# Mutating a minibinder against a DUF2892 domain-containing protein

The binder covers a largely hydrophobic, helical surface of a DUF2892 domain-containing protein from a Bacteroidota bacterium, where aliphatic and aromatic side chains are interspersed with a few polar ones. The starting design, an 83-residue minibinder, meets this surface mainly through its first two helices. All structures and binding effects described here are computed, not measured.

Target sequence: MRLHLPSRDKIRAASDSHLNWEIDRKIEENIRKYTYQGSYEISQRIMELEKEWDINKVLQINAASLALLGIGFSLKNKRWLFFSGTILLTLAYVSLNGWGPPINIFRRMGYRTRQEIDCEIYAMKFLRGDFTEIQPAGKRDADMAIKEAVIAVSS

Starting binder sequence: MSKKERKLALIKFFSKQMKGALKQFKEINGPDEDNEEEAEKIIEAQAKVFVALLGDDDDDDLEEYEEIALEGAKEAVKKVYSQ

Predicted starting complex, target first:
Amino acid sequence: MRLHLPSRDKIRAASDSHLNWEIDRKIEENIRKYTYQGSYEISQRIMELEKEWDINKVLQINAASLALLGIGFSLKNKRWLFFSGTILLTLAYVSLNGWGPPINIFRRMGYRTRQEIDCEIYAMKFLRGDFTEIQPAGKRDADMAIKEAVIAVSS
Amino acid sequence: MSKKERKLALIKFFSKQMKGALKQFKEINGPDEDNEEEAEKIIEAQAKVFVALLGDDDDDDLEEYEEIALEGAKEAVKKVYSQ
């Protein structure tokens, strides 16, 4: 059965299907790979995934850097403030709509959304056994359920 | 594409964006040597800032990324002011 992540993610909904397919295929491939590995190797993968930059972070850093460049040039000609303003308005537009031409560029570079990265993180935590001790609702004290849930998603 | 390859592609994309901005800087301020020198200082400083923002703690390749970004910045200045 082929992995198919939900399309609630605005960036996935707007991305070319082959890019989403490639991302989903790699997540599936990693799950198959780590199914037979030990807790140490899975924990190392989780640490890598936690450090992976999501596509919104990349977009924000690129836009901030260009805006700073425009501010630097504005010391010679204040018209460059329009450049910086345009960059920041474009960032706001892409953030509100969830997609725009810069997003496509970063998707083609292989950058994933936070939701996609988190999907693999929680799959790895499942393989590591982080959730096997959690009882269904109604079978435990609420204070204990809070501890168990937080530990499972935070470790 | 590996994590390193993605960061290198992002650095190259940023260098291309800087070259476009530098072309407009030359058009607005003129091609003289003083403006070229000031543009070079600004572009090189911004290349360093970009790599600093791009880098994670403990990123062993930060010096390599900075060198590549600075080379891209210098090349952009050379191409724009040699036209």

Each design is made from, and compared with, the best design so far. Residues belong to the binder unless assigned to the target.

## Phe25Asp/Glu38Ile/Leu54Lys

Phe25, in helix 1, rests against target Phe73, Lys76 and Trp80. In helix 2, Glu38 contacts target Lys76 and Leu54 contacts target Trp53. Put simply, these mutations are predicted to make the binder stick much less tightly, and they are dropped. No reliable binding arrangement emerges. Placing charges beside aromatic rings may be costly, but the three effects cannot be separated.

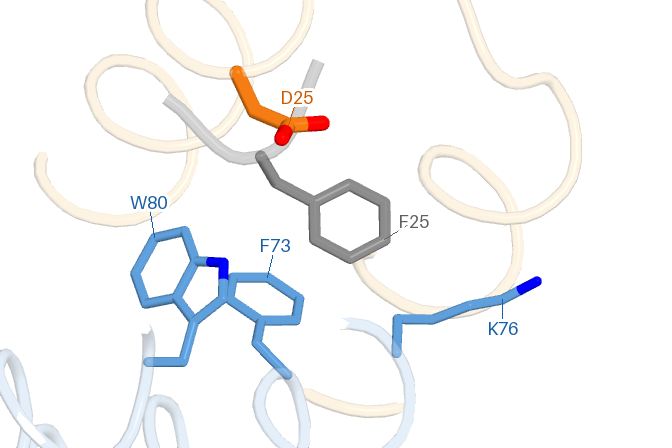
Phe25Asp, overlaid on the earlier pose near target Phe73, Lys76 and Trp80, with the old side chain gray, the new one orange and target residues blue. In every panel, a dashed line is a polar contact in that particular model; the discussion ignores those that don't recur across predictions.

## Ile68Val

Ile68, in helix 3, has no consistent contact with the target. Following Ile68Val, the modelled binder binds more strongly, and this becomes the best design so far. Val68 also makes no consistent contact, while Met18 replaces Ile43 against target Leu69. The smaller side chain may let the helices settle differently, although the contacts do not establish a cause.

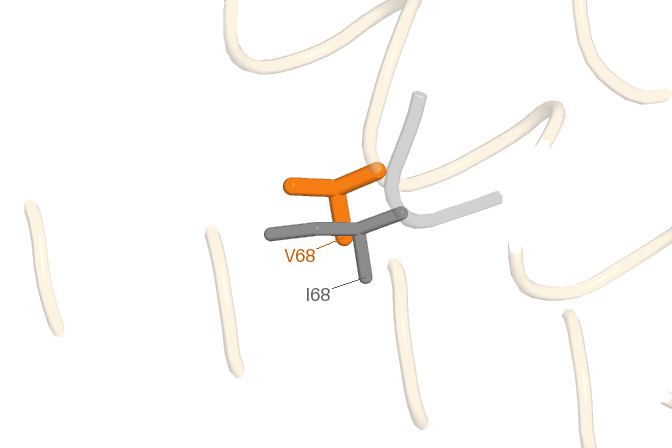
Ile68Val, with no target residue near enough to draw.

## Gly55Ala

Gly55, in the loop after helix 2, grazes target Trp53. The Gly55Ala variant's predicted grip is looser than before, so glycine stays. Ala55 loses the marginal contact, and Met1 reaches target Met109. Glycine allows backbone angles that alanine disfavors, which this turn may need.

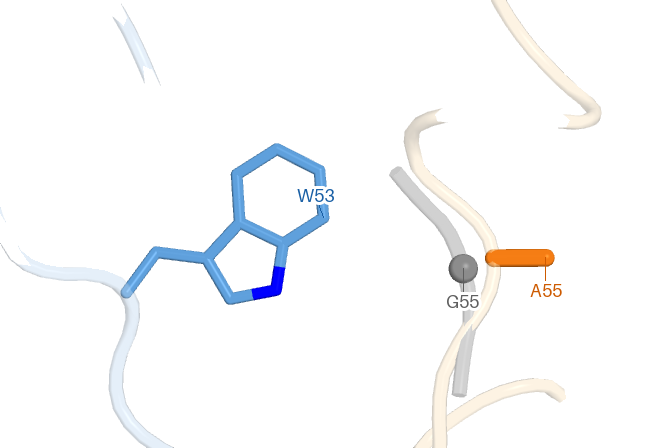
Gly55Ala beside target Trp53.

## Asn29Glu

Asn29, in helix 1, only brushes target Lys76 and Asn77. Following Asn29Glu, the binder is expected to bind more tightly, and the mutation is carried forward. Glu29 lies against both residues and hydrogen-bonds to target Asn77 and Trp80. Its extra reach and acceptor oxygens probably suit this polar patch, outweighing the contacts that Ala21 and Gln24 lose with target Trp80.

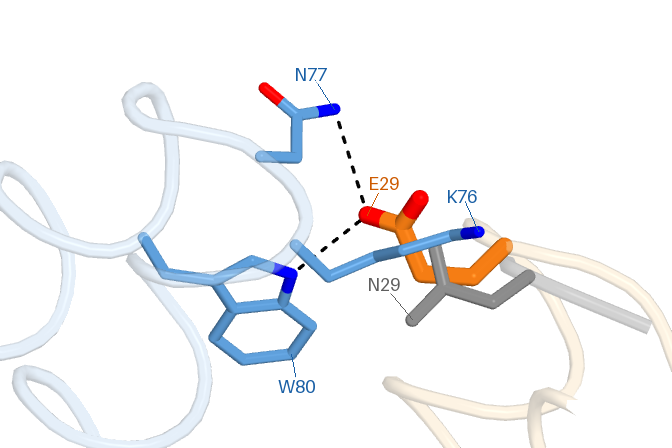
Asn29Glu with target Lys76, Asn77 and Trp80.

## Phe25Val

The change to valine removes the ring that sits against target Phe73, Lys76 and Trp80. Its computed effect is a far looser hold, and Phe25 is retained. Val25 still touches both aromatic residues, but neither it nor Glu29 rests against target Lys76. A short, β-branched side chain probably fills this space poorly and is also less favorable in a helix.

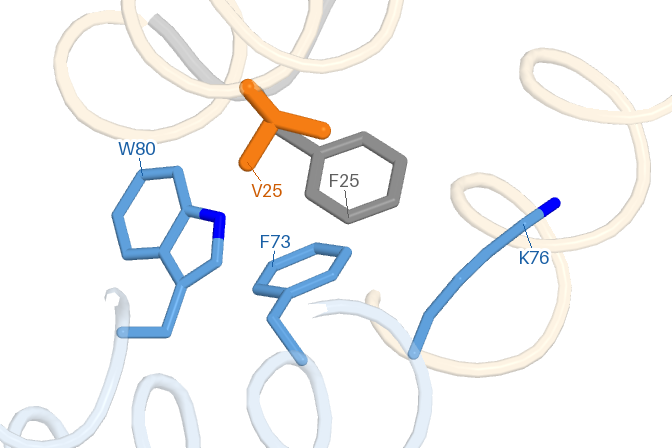
Phe25Val with target Phe73, Lys76 and Trp80.

## Phe25Thr

Threonine now replaces the same ring beside target Phe73, Lys76 and Trp80. Put simply, Phe25Thr makes the modelled binder stick much less tightly, and it is set aside. Thr25 keeps only the two aromatic partners. Ala21 and Gln24 regain target Trp80, while Met18, Ile28 and Glu29 each lose a contact. Threonine resembles valine in shape, suggesting a shared problem of size or branching.

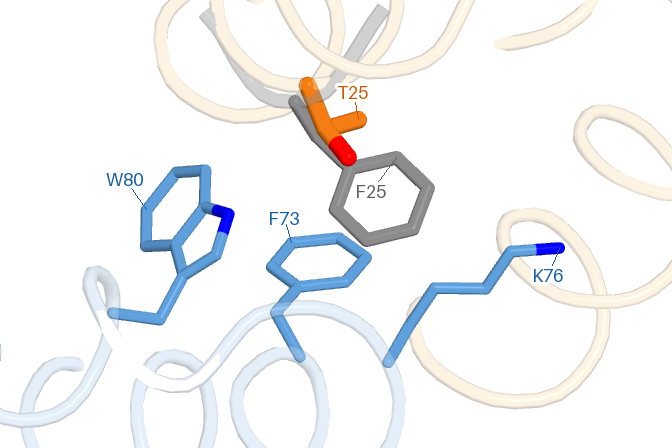
Phe25Thr with target Phe73, Lys76 and Trp80.

## Leu22Ala/Glu29Trp/Asn35Gln

Leu22, in helix 1, skims target Phe73. Glu29 hydrogen-bonds to target Asn77 and Trp80, and Asn35, in helix 2, to target Lys76. Following these mutations, predicted binding is much weaker, and none is kept. The binder cannot be placed with confidence. Tryptophan cannot reproduce the carboxylate's hydrogen bonds, though either of the other mutations could also contribute.

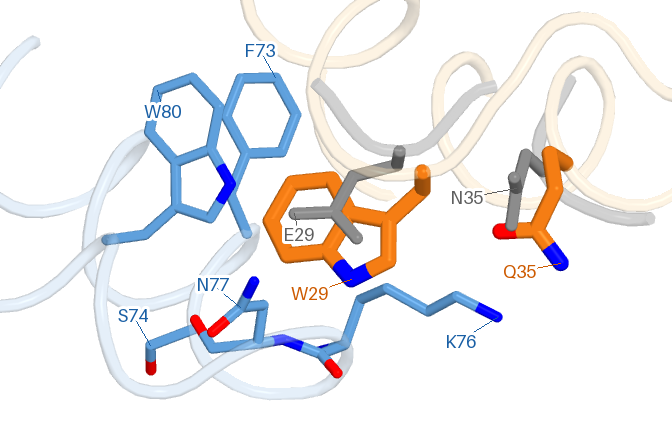
Glu29Trp and Asn35Gln, overlaid on the earlier pose near target Phe73, Ser74, Lys76, Asn77 and Trp80.

## Met18Ala

Met18, in helix 1, lies against target Leu69. The Met18Ala variant's computed grip is about as tight as before, and methionine stays. Ala18 makes only glancing contact with that leucine. The methionine contact thus seems dispensable, perhaps because helix 2 also covers this residue.

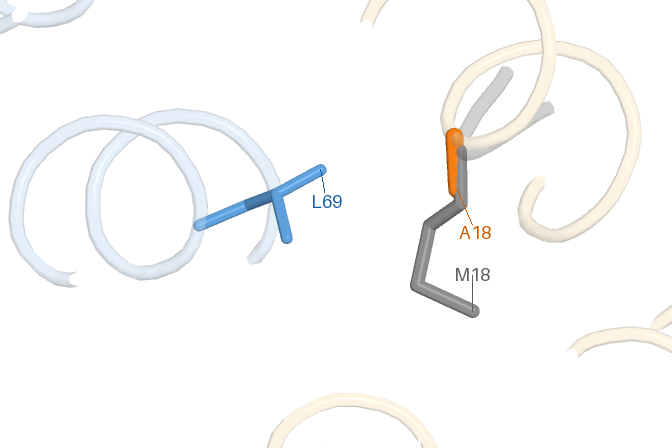
Met18Ala beside target Leu69.

## Gln17Asn/Ala21Val/Glu29Ala

In helix 1, Gln17 hydrogen-bonds to target Asn62 and touches target Leu66, while Ala21 lightly contacts target Leu69, Phe73, Trp80 and Phe83. Glu29 bonds to target Asn77 and Trp80. Following these mutations, the binder is expected to bind far less tightly, and they are discarded. The predicted placement is unreliable. Shortening two hydrogen-bonding side chains and crowding an enclosed position are both plausible causes, but neither is isolated.

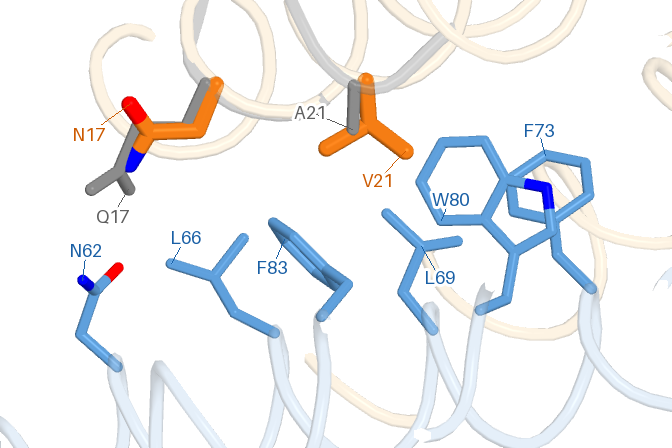
Ala21Val and Gln17Asn with target Asn62, Leu66, Leu69, Phe73, Trp80 and Phe83.

## Gln46Arg

Gln46, in helix 2, contacts target Ser65, Leu68 and Leu69 and hydrogen-bonds to the serine's backbone. The predicted effect of the change to arginine is a looser hold, so it is not adopted. Arg46 keeps both leucines but leaves the serine, bonding instead to the backbone of target Leu68. A long, charged side chain probably fits poorly on this mostly nonpolar patch.

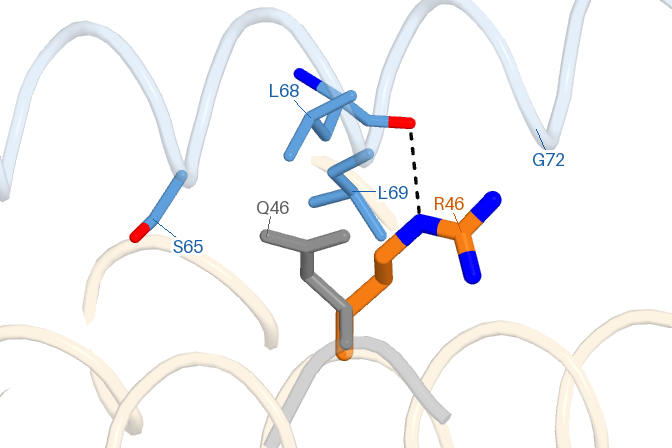
Gln46Arg with target Ser65, Leu68, Leu69 and Gly72.

## Gln46Asn

This mutation shortens the amide side chain lying across target Ser65, Leu68 and Leu69. Put simply, the binder is predicted to stick about as well as before, and the best design so far is unchanged. Asn46 preserves the backbone hydrogen bond and the contact with target Leu69 but gives up target Leu68. The site appears to tolerate a smaller neutral residue.

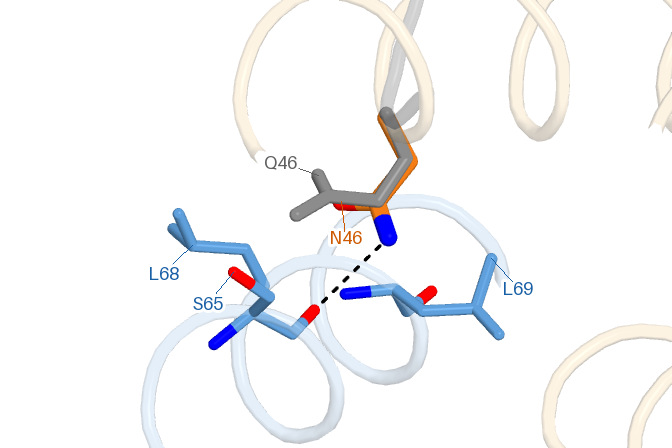
Gln46Asn with target Ser65, Leu68 and Leu69.

## Leu22His

Leu22 makes only marginal contact with target Phe73. Following Leu22His, the modelled binder binds much more weakly, and leucine is retained. His22 meets that ring more fully, but Phe14, Ile43 and Gln46 lose target Leu66, Leu69 and Leu68, respectively. The polar ring may disturb how both helices sit, trading several contacts for one.

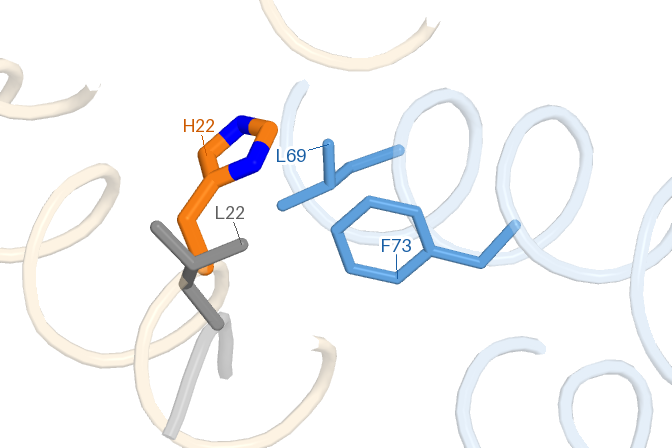
Leu22His with target Leu69 and Phe73.

## Glu29Arg

Glu29 contacts target Lys76 and hydrogen-bonds to target Asn77 and Trp80. The Glu29Arg variant's predicted grip is far looser, so glutamate remains. Arg29 merely grazes the lysine and forms neither bond, and Asn35 also loses its bond to that lysine. The likely explanation is that arginine cannot accept these hydrogen bonds and brings one positive charge close to another.

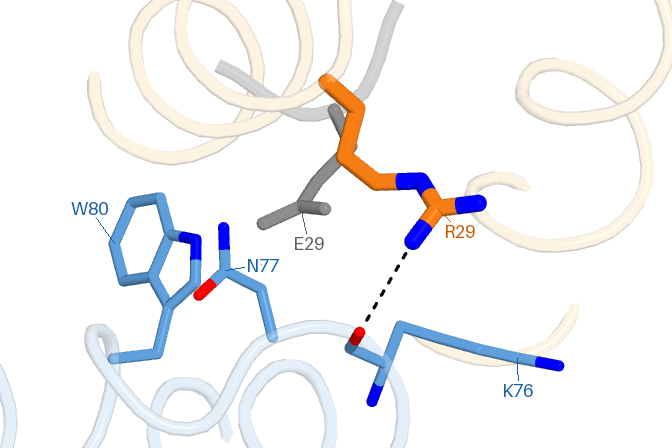
Glu29Arg with target Lys76, Asn77 and Trp80.

## Lys7Pro/Gln46Val/Ala52Ser

Lys7, early in helix 1, brushes target Tyr111. Gln46 spans target Ser65, Leu68 and Leu69, while Ala52, in helix 2, has no consistent target contact. Following these mutations, the binder is expected to bind more tightly, and all three are carried forward.

Pro7 meets target Trp53, Leu10 gains target Trp53 and Tyr111, and Arg6 hydrogen-bonds to the backbone of target Met109. Val46 keeps all three neighbors without the hydrogen bond, and Ser52 has no steady partner. Closer seating of helix 1 and a nonpolar residue against the leucines may both help, but no single mutation can be credited.

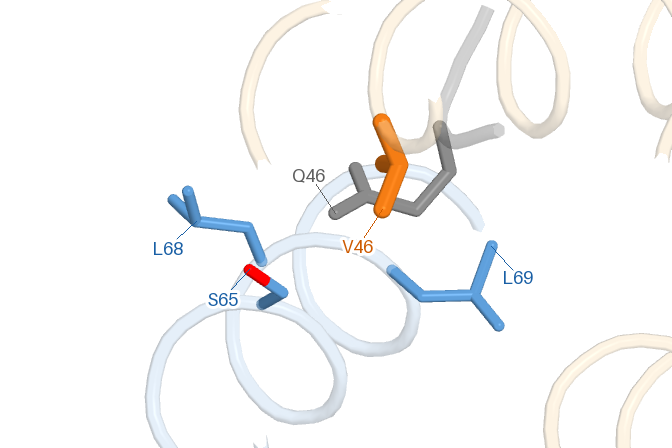
Gln46Val with target Ser65, Leu68 and Leu69.

## Tyr65Phe

Tyr65, in helix 3, rests against target Trp53. The change to phenylalanine leaves the computed hold essentially the same, and tyrosine stays. Phe65 maintains the contact, suggesting that the hydroxyl adds little.

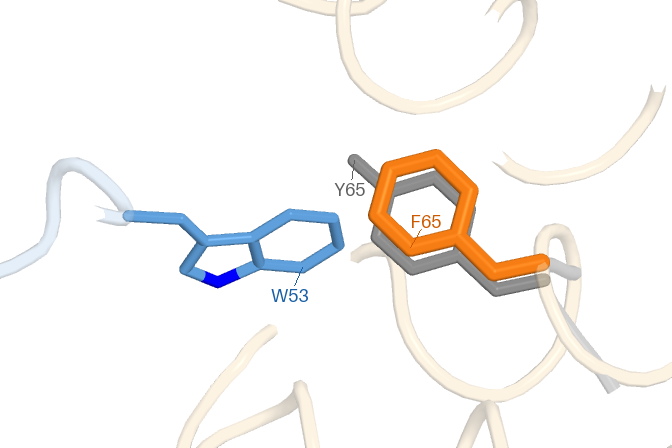
Tyr65Phe beside target Trp53.

## Leu22Asn/Ile42Ala/Leu53Lys

Leu22 skims target Phe73. In helix 2, Ile42 covers target Gly72 and Phe73, and Leu53 contacts target Ile61. Put simply, these mutations are predicted to make the binder stick far less tightly, and they are dropped. No dependable arrangement of the complex is found. Each mutation shrinks a hydrophobic side chain or makes it polar, so the losses may be cumulative.

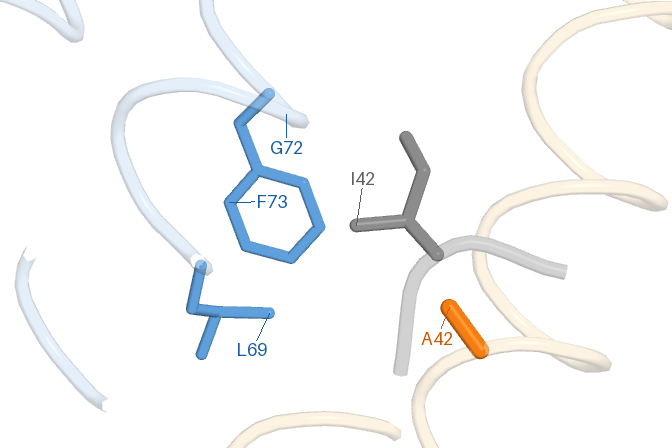
Ile42Ala, overlaid on the earlier pose near target Leu69, Gly72 and Phe73.

## Phe25Leu/Ile28Met/Ile42Val

Phe25 contacts target Phe73, Lys76 and Trp80, nearby Ile28 grazes target Asn77 and Trp80, and Ile42 covers target Gly72 and Phe73. Following these mutations, predicted binding is about as strong as before, and they are not adopted.

Leu25 keeps the aromatic partners, Met28 reaches target Asn77, Arg79 and Trp80, and Val42 preserves its contacts. Glu38 gains a salt bridge to target Lys76, while Glu29 loses its bond to target Trp80. Like valine and threonine, Leu25 misses target Lys76, so that loss alone is unlikely to explain their results. Leucine's greater reach may suffice, or the accompanying mutations may compensate.

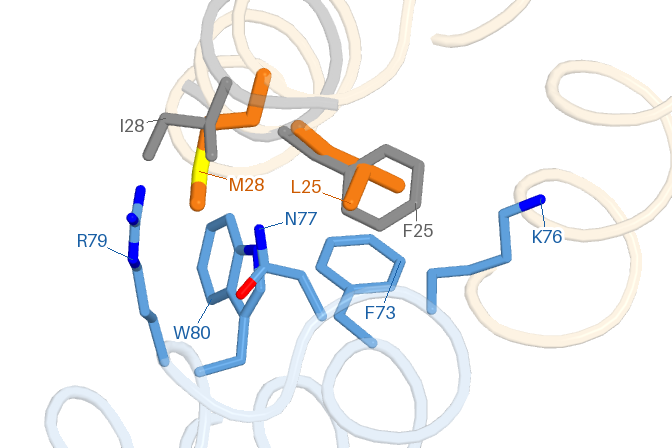
Phe25Leu and Ile28Met with target Phe73, Lys76, Asn77, Arg79 and Trp80.

## Arg6Asn/Ile43Tyr/Val46Ile

Arg6, in helix 1, contacts target Gly110 and Tyr111 and hydrogen-bonds to target Met109 and Tyr111. Ile43 touches target Leu69, and Val46 lies across target Ser65, Leu68 and Leu69. This variant's modelled grip is much looser, and it is discarded. Ile46 keeps its neighbors, but Asn6 and Tyr43 have no consistent target contacts, and Leu10, Leu54 and Tyr65 each lose an interaction. Losing the arginine's attachment may contribute, though its effect is not isolated.

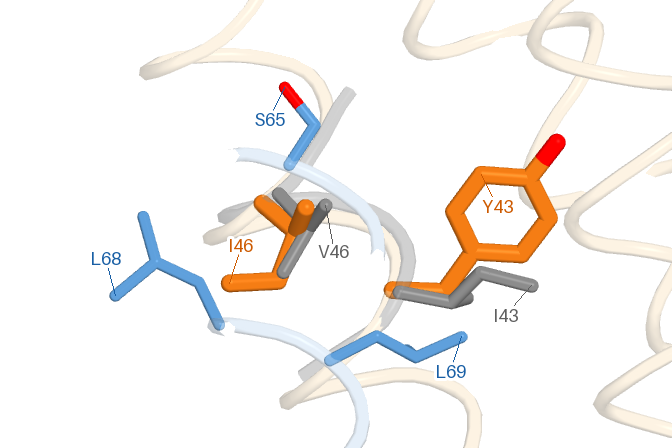
Val46Ile and Ile43Tyr with target Ser65, Leu68 and Leu69.

## The resulting design

The best design overall carries Lys7Pro, Asn29Glu, Gln46Val, Ala52Ser and Ile68Val. It is predicted to bind far better than the starting design, with a confidently modelled interface.

Final binder sequence: MSKKERPLALIKFFSKQMKGALKQFKEIEGPDEDNEEEAEKIIEAVAKVFVSLLGDDDDDDLEEYEEVALEGAKEAVKKVYSQ

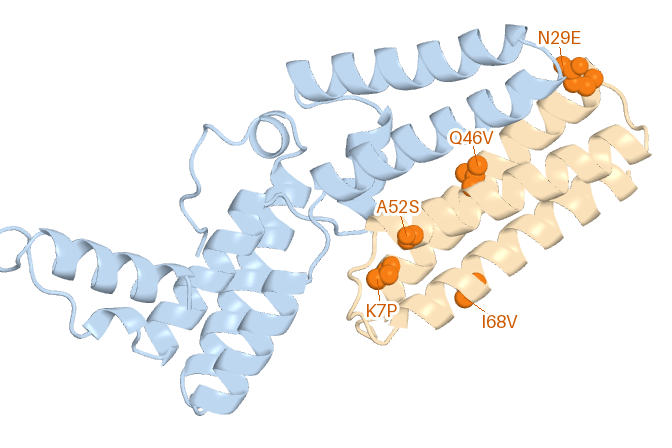
The final complex, with the target pale blue, the binder pale orange and side chains that differ from the start as orange spheres.

## What the target asks of a binder

The predictions favor broad hydrophobic coverage with polar contacts at its ends. Single mutations give the clearest evidence at three positions. Position 25 prefers a large hydrophobic residue against target Phe73 and Trp80. Position 29 prefers glutamate, bonding to target Asn77 and Trp80 beside Lys76. Position 22 prefers leucine to histidine despite its slight direct contact.

Along helix 2, the favored design places Ile42, Ile43 and Val46 over the stretch from target Ser65 to Phe73, and Phe50, Leu53 and Leu54 around target Ile61. On helix 1, Arg6 holds the target's Met109–Tyr111 segment, Pro7 and Leu10 meet target Trp53, Phe13 and Phe14 add aromatic coverage, and Gln17 bonds to target Asn62. These roles rest on modelled contacts and, for some, on combined mutations.

The predictions disfavor short, β-branched residues at position 25, arginine at 29 or 46, alanine in place of Gly55, and removing several hydrophobic contacts at once. They tolerate alanine at 18 and phenylalanine at 65, and Val68 suggests that positions away from the interface can matter too.